# A nanobody against a Lactobacillus DUF2087 protein

Our target is a DUF2087 domain-containing protein from Lactobacillus.

Target sequence: MGNQMMENKEIIARYLDNNGVVKTWPAKAKKRLLILQYLATKFEPTKKYSEQEVNLILMKYISDYVTRRRDLVENHLLSRTDDGRTYWLNTDASSSKN

Starting nanobody, numbered sequentially along the chain: QVQLQESGGGLVQAGGSLRLSCAASGTLFNVRATGWYRQAPGKERELVAGISSGGSTNYADSVKGRFTISRDNAKNTVYLQMNSLKPEDTAVYYCAVYIQSPYVYGIVYVYWGQGTQVTVSS

The predicted pose of the binder on its target:
Amino acid sequence: MGNQMMENKEIIARYLDNNGVVKTWPAKAKKRLLILQYLATKFEPTKKYSEQEVNLILMKYISDYVTRRRDLVENHLLSRTDDGRTYWLNTDASSSKN
Amino acid sequence: QVQLQESGGGLVQAGGSLRLSCAASGTLFNVRATGWYRQAPGKERELVAGISSGGSTNYADSVKGRFTISRDNAKNTVYLQMNSLKPEDTAVYYCAVYIQSPYVYGIVYVYWGQGTQVTVSS
């Protein structure tokens, strides 16, 4: 169950510096998605963010944060309102309900 | 499989207090956060309070200063202390637990309790 996450963390580590900053944007789409998933870990599940707050978080970890913010939305890792004023961490709808 | 048992709801006079509990059981691997949400008739469900795995808290503006979220990790239980209750706080209160996906870095699953009714009479 957790083996794929451990492998993914090892893959991601090659693209990060010692402070967790993304230094290399991978050439392959699968590895790019892993970097986006890493960036998503920087957001709290119960919080809402303005666009500027998202940018401030992302700029700590990647230089091209505007493009990566859009990628996070397009890859369904972040959600936002239609007017782009509010962002939040997307949660998987597969959660069980009683 | 995660099960959430909510308790502590009921009828209370305005200005009164209630303490809600959410006891979690089952596969509680890598909990990222727990939150209390509420839904009043005719309204959308809204966040009331959240607590992260690191202990950081956040609150809706409408409850700041009146409500306190806390966690007892030994009991896998999250509490919502509700003071100075107002009729506007009347709602079904739901506990939600956010668990890190074991498969995909950065994806969280959410599990919901069944809800507990809070009614604040004027």
């Amino acid at each position: 169950m957790g083996n794929q996450m451990m492998e993914n963390k090892e893959i991601i580590a090659r693209y990060l510096d010692n402070n967790g900053v993304v230094k290399t944007w991978p050439a392959k789409a699968k590895k790019r998605l892993l970097i986006l998933q890493y960036l998503a870990t920087k957001f709290e599940p119960t919080k809402k963010y303005s666009e500027q707050e998202v940018n401030l978080i992302l700029m700590k970890y990647i230089s091209d944060y505007v493009t990566r913010r859009r990628d996070l939305v397009e890859n369904h890792l972040l959600s936002r309102t239609d007017d782009g004023r509010t962002y939040w961490l997307n949660t998987d709808a597969s959660s069980s309900k009683n | 499989q995660v099960q959430l048992q909510e308790s502590g709801g009921g009828l209370v006079q305005a200005g009164g207090s209630l303490r809600l509990s959410c006891a979690a059981s089952g596969t509680l691997f890598n909990v990222r956060a727990t939150g209390w949400y509420r839904q009043a008739p005719g309204k959308e469900r809204e966040l009331v309070a959240g607590i992260s795995s690191g202990g950081s808290t956040n609150y809706a503006d409408s409850v700041k200063g009146r409500f306190t979220i806390s966690r007892d990790n030994a009991k896998n239980t999250v509490y919502l202390q509700m003071n100075s209750l107002k009729p506007e706080d009347t709602a079904v209160y739901y506990c939600a637990v956010y668990i890190q996906s074991p498969y995909v870095y950065g994806i969280v699953y959410v599990y919901w309790g069944q809800g507990t009714q809070v009614t604040v009479s004027s």

Every structure and binding effect here is computed rather than measured, and may be mistaken.

## CDR3 and the target's helices

We begin with S52E in CDR2 and Y105L in CDR3, and the modelled interaction gets much stronger. The binder's Tyr105 lies across the target's helices, touching Met5, Lys9, Ile12, Gln37, Tyr38 and Thr41; the smaller leucine keeps Met5, Tyr38 and Thr41. The binder's Glu52 packs against target Glu44, which serine only grazes, despite their shared negative charge. We can't divide the credit, and both mutations enter the parent sequence, our running best.

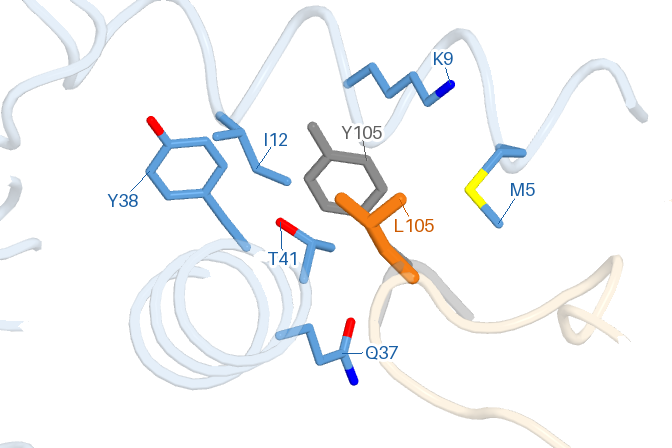
Y105L beside target Met5, Tyr38 and Thr41, with the old side chain gray, the new one orange and target residues blue. The close-ups each come from a single predicted structure, whose polar contacts are dashed; some don't hold up in repeat predictions, and the text doesn't count them.

Next come S56K in CDR2 with Y98S and Y111R in CDR3. This variant underperforms badly in silico, with no reliable docked structure. In the parent, Tyr98 covers target Pro45, Thr46 and Thr91, Tyr111 rests on target Ser94, and Ser56 skims target Glu44. Losing both aromatic rings plausibly removes useful packing.

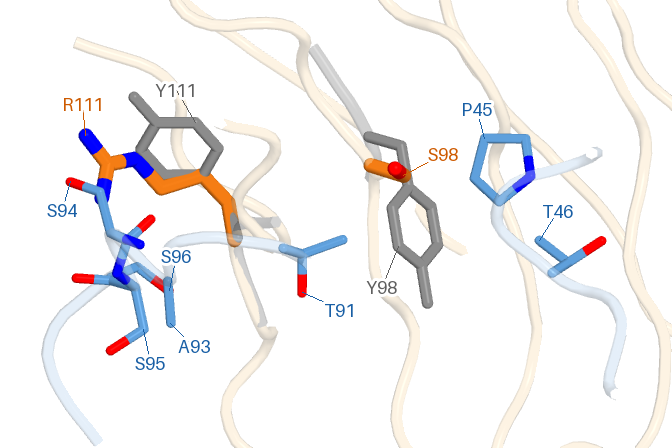
Y111R and Y98S laid onto the parent's pose, near target Pro45, Thr46, Thr91 and Ser94.

With E52Q and L105W, the modelled interaction gets weaker. Yet the binder's Gln52 removes the like-charge pairing with target Glu44 and hydrogen-bonds to target Thr46. Its Trp105 gives up target Met5 but reaches Asn8, Lys9 and Ile12. These contacts look reasonable and don't explain the loss, so we keep the parent.

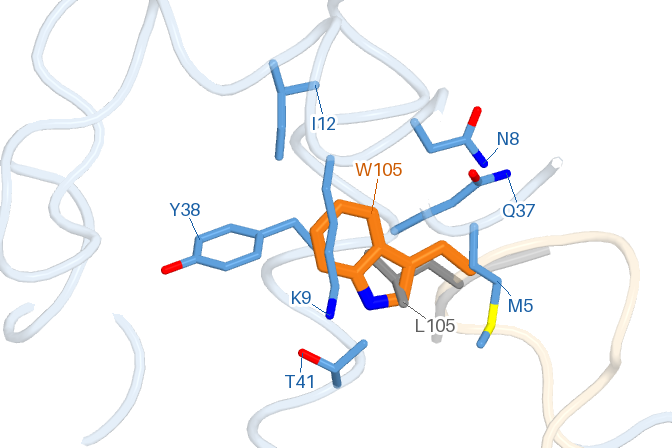
L105W among target Met5, Asn8, Lys9, Ile12 and Tyr38.

Now take Y98N, Y103E and L105K, all in CDR3. The modelled interaction is far weaker, and the nanobody has no convincing placement. The parent's Tyr103 only brushes target Met5, so the likelier costs are the ring lost over target Pro45 and a charge replacing leucine beside target Met5 and Tyr38.

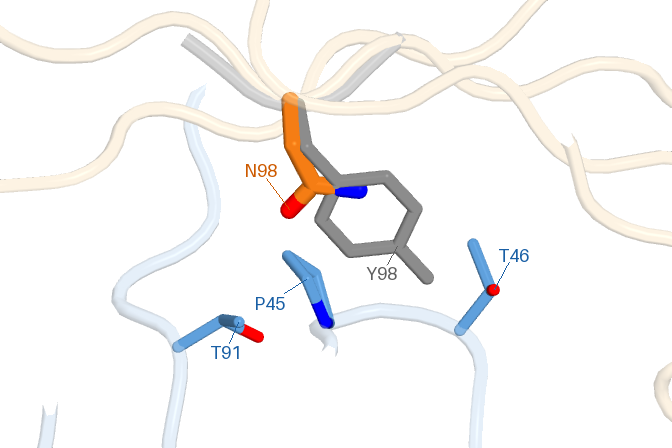
Y98N laid onto the parent's pose, facing target Pro45, Thr46 and Thr91.

## Contacts from CDR2 and CDR3

The variant combining N58L, L105F and I107L falls far below the parent in silico, and its pose is uncertain. The binder's Asn58, in CDR2, hydrogen-bonds to the backbone of target Thr46 and packs against Lys47. A leucine side chain cannot make that bond. But the binder also changes at Leu105, on the helices, and Ile107, against target Leu77, so the blame is shared among suspects.

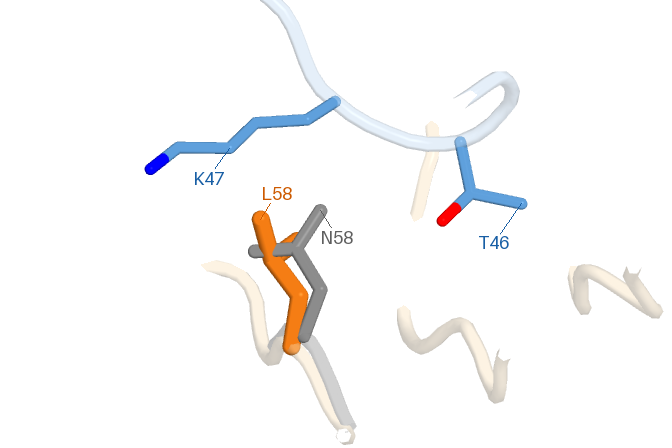
N58L laid onto the parent's pose, beside target Thr46 and Lys47.

What about Y103Q, V104E and L105S at the CDR3 tip? The modelled interaction weakens sharply, and the pose shifts. The binder's Gln103 stays marginal, Glu104 loses valine's packing on target Gln37, and Ser105 merely grazes target Thr41. Farther along, the backbone hydrogen bond from binder Val108 to target Asp92 disappears. A polar tip seems poorly suited to this surface.

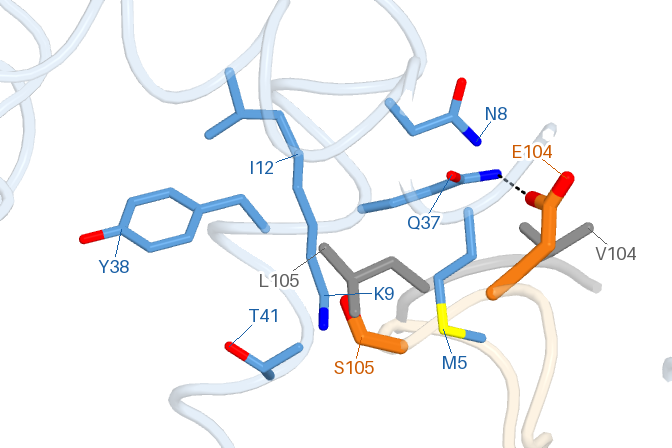
L105S and V104E near target Met5, Asn8, Gln37 and Thr41.

N58S, G106F and V108S together underperform heavily in silico, giving no trustworthy complex. The parent's Val108 fits against target Pro45, Leu89 and Thr91, where serine offers less nonpolar surface. Phenylalanine may crowd the space where binder Gly106 skims target Gln37 and Thr41, and Ser58 may be too short to reach target Thr46.

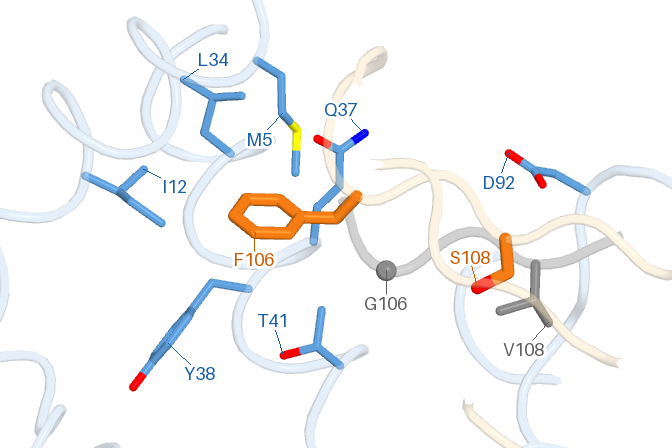
G106F and V108S, with target Leu34, Gln37, Tyr38, Thr41 and Asp92.

When we pair S101N with V108I in CDR3, the modelled interaction gets weaker. The binder's position 101 stays at the fringe of target Met5. Its Ile108 keeps target Thr91 and the backbone bond to Asp92, but loses Pro45 and Leu89. In this sequence, the larger side chain appears to seat less well.

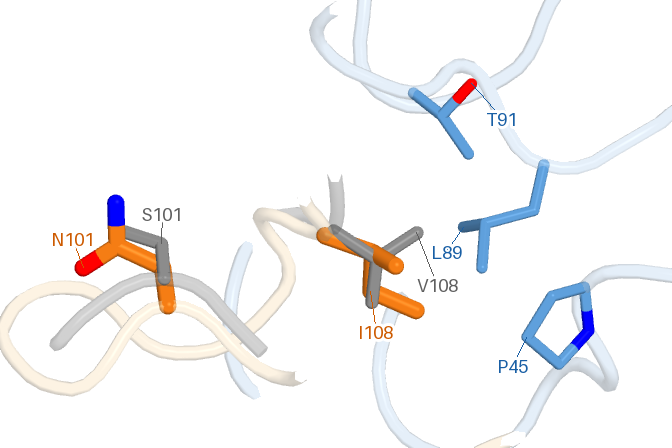
V108I and S101N, with target Pro45, Leu89 and Thr91.

The next variant carries F29I, N58K and I107L, and it underperforms by a wide margin in silico. No dependable pose emerges. The parent's Phe29, in CDR1, has no lasting target contact, and Ile107 changes only in branching. Suspicion falls on binder Lys58, which replaces a hydrogen-bonding amide with positive charge beside target Lys47.

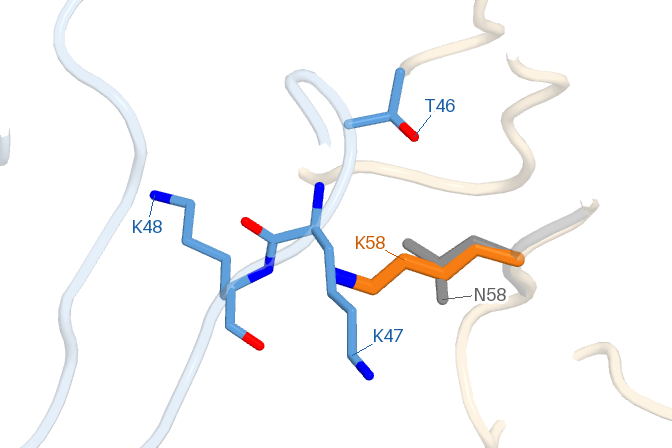
N58K laid onto the parent's pose, near target Thr46, Lys47 and Lys48.

For G50R, V104I and L105H, the modelled interaction is much weaker, again without a settled pose. The binder's Gly50, in CDR2, sits at the edge of target Thr46, where arginine may not fit. Ile104 adds bulk by target Gln37, and His105 brings polarity to leucine's helix contact. We can't separate these effects.

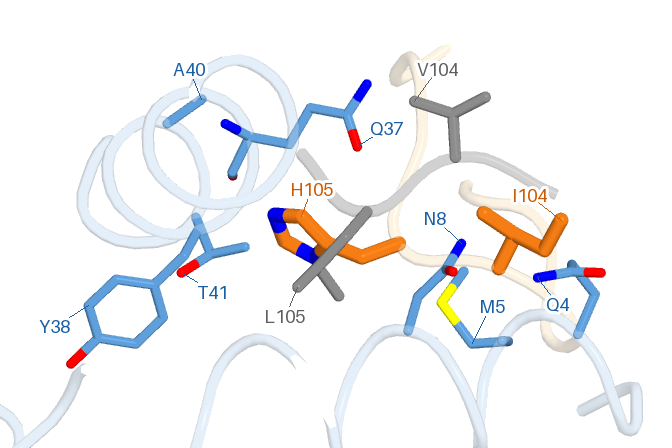
L105H and V104I laid onto the parent's pose, near target Met5, Gln37, Tyr38 and Thr41.

Then we have N58G with P102I, which underperforms substantially in silico. The binder's Gly58 loses both the hydrogen bond to target Thr46 and the packing on Lys47, while Ile102 only brushes the target's N-terminal residues. This points to asparagine as an anchor, although removing proline could also loosen CDR3. The parent sequence is still our first variant.

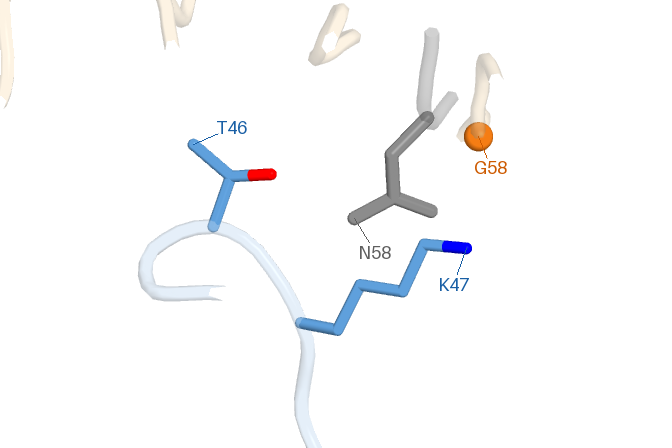
N58G beside target Thr46 and Lys47.

## The CDR3 flank near target Asp92

With Y98H, V108I and Y109R, the modelled interaction gets stronger. The binder's Arg109 forms a salt bridge with target Asp92, where tyrosine simply packs. His98 keeps a ring on target Pro45, and Ile108 this time holds target Pro45, Leu89 and Thr91. Perhaps the smaller histidine leaves isoleucine room. In CDR2, Ser56 and Asn58 gain hydrogen bonds to target Glu44. All three mutations join the parent sequence.

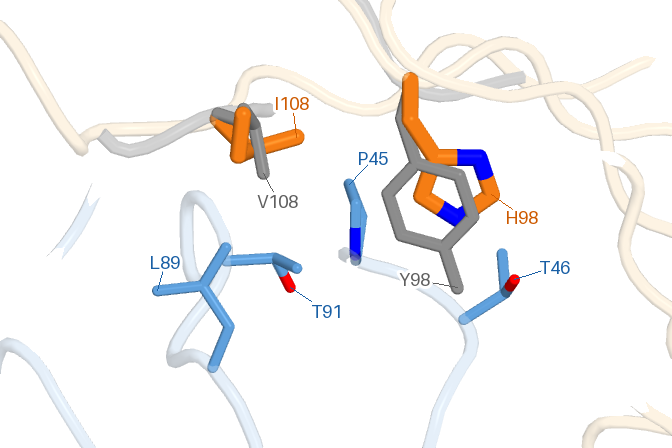
V108I and Y98H against target Pro45, Thr46, Leu89 and Thr91.

## The CDR3 turn and the other loops

Consider E52S, S101N and G106P: this variant markedly underperforms in silico. The parent's Glu52 now hydrogen-bonds to both the side chain and backbone of target Thr46, and serine loses these bonds. The pose shifts, and binder Asn58 loses its bond to target Glu44 and its packing on Thr46 and Lys47. In CDR3, Pro106 packs on target Gln37, while Asn101 remains peripheral.

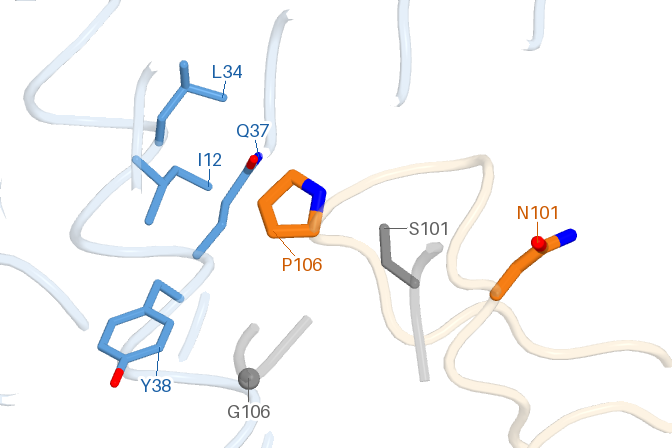
G106P and S101N near target Ile12, Leu34, Gln37 and Tyr38, with the parent laid onto the new pose.

S101N and G106P on their own leave the modelled interaction weaker than the parent's. The drop is smaller than with E52S included, which argues for the binder's Glu52. The pose again moves: Pro106 meets target Ile12, Leu105 leaves target Lys9 and Thr41, and Ile108 leaves target Thr91. Proline in place of flexible glycine probably redirects the loop. We retain the parent.

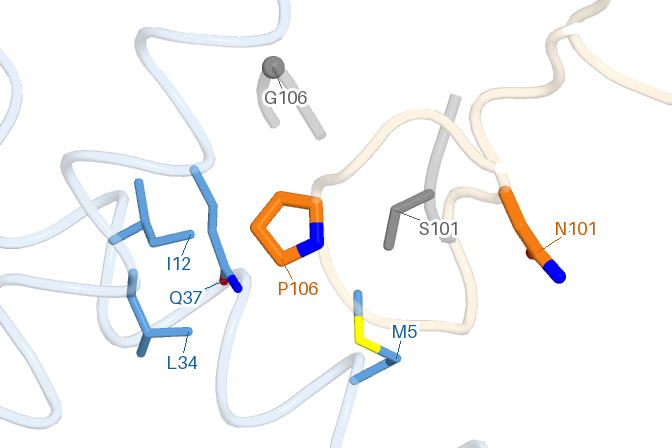
G106P and S101N near target Met5, Ile12 and Gln37, with the parent laid onto the new pose.

Now combine F29S with S101N and G106P, and the variant outperforms the parent in silico. CDR3 rearranges its contacts: Leu105 leaves target Met5, Lys9 and Thr41, while Gln100 and Pro102 pack on target Thr41, and Pro102's backbone hydrogen-bonds to target Gln37. Only F29S distinguishes this from the previous variant, yet binder position 29 makes no stable target contact with either side chain. Its effect is presumably indirect, perhaps through loop shape. We carry all three mutations forward.

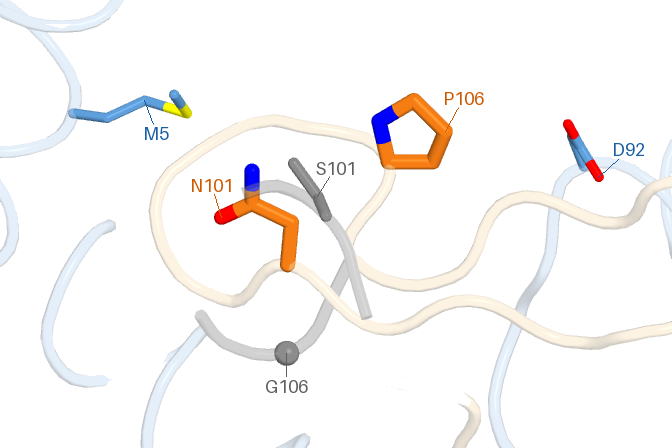
G106P and S101N, with target Met5 and Asp92 and the parent laid onto the new pose.

N58D, L105I and R109S make the modelled interaction weaker. The binder's Ile105 extends from target Gln37 to Leu33, His76 and Leu77. But Asp58 loses asparagine's hydrogen bonds to target Glu44 and Thr46, and Ser56 loses its bond to Glu44 too. Aspartate lacks the amide donor and probably repels that glutamate. Binder Arg109 already only grazes target Asp92 in this parent, as does serine. The parent stays.

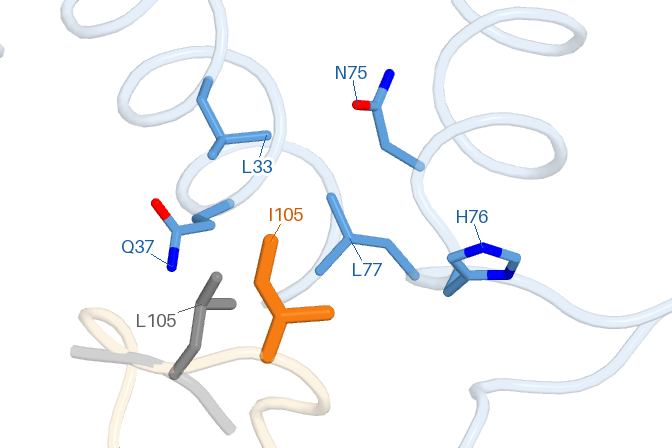
L105I near target Leu33, Gln37, His76 and Leu77.

## The whole interface

Our best design carries F29S, S52E, Y98H, S101N, Y105L, G106P, V108I and Y109R. It far outperforms the starting nanobody in silico, with a confidently predicted interface.

Final sequence: QVQLQESGGGLVQAGGSLRLSCAASGTLSNVRATGWYRQAPGKERELVAGIESGGSTNYADSVKGRFTISRDNAKNTVYLQMNSLKPEDTAVYYCAVHIQNPYVLPIIRVYWGQGTQVTVSS

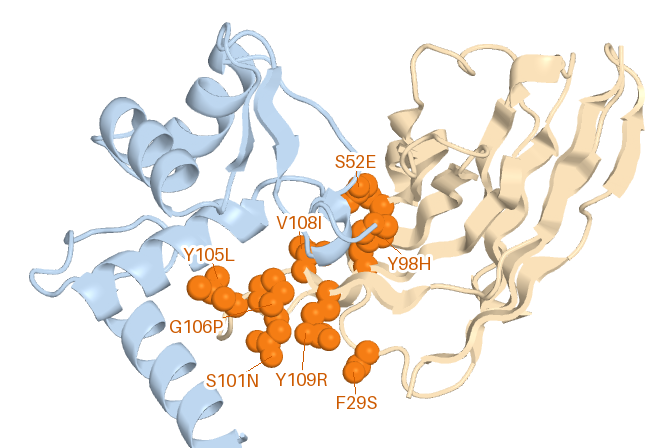
The final complex, with the target pale blue, the binder pale orange and side chains that differ from the start as orange spheres.

So what does this target want? At its loop from Phe43 to Lys47, the predictions favor hydrogen-bonding side chains: the binder's Glu52, Ser56 and Asn58, with Arg32 bonding to the target backbone nearby. Every variant replacing Asn58 underperforms, though always alongside other mutations. Glu52 is favored despite the neighboring target Glu44.

Over target Pro45, the predictions favor a ring at binder position 98. Beside it belongs a branched hydrophobic residue at 108, packing on target Leu89 and Thr91 while its backbone bonds to Asp92. On the target's helices, they favor a largely nonpolar CDR3 tip, with Tyr103 against target Met5, Asn8, Lys9 and Ile12, and Pro102, Leu105 and Ile107 around target Gln37.

They discourage small polar residues at binder positions 98 and 108, and charge at the CDR3 tip. Above all, they favor judging mutations in combination: Ile108 comes out ahead only alongside His98 and Arg109, and the Asn101 and Pro106 pair only with Ser29.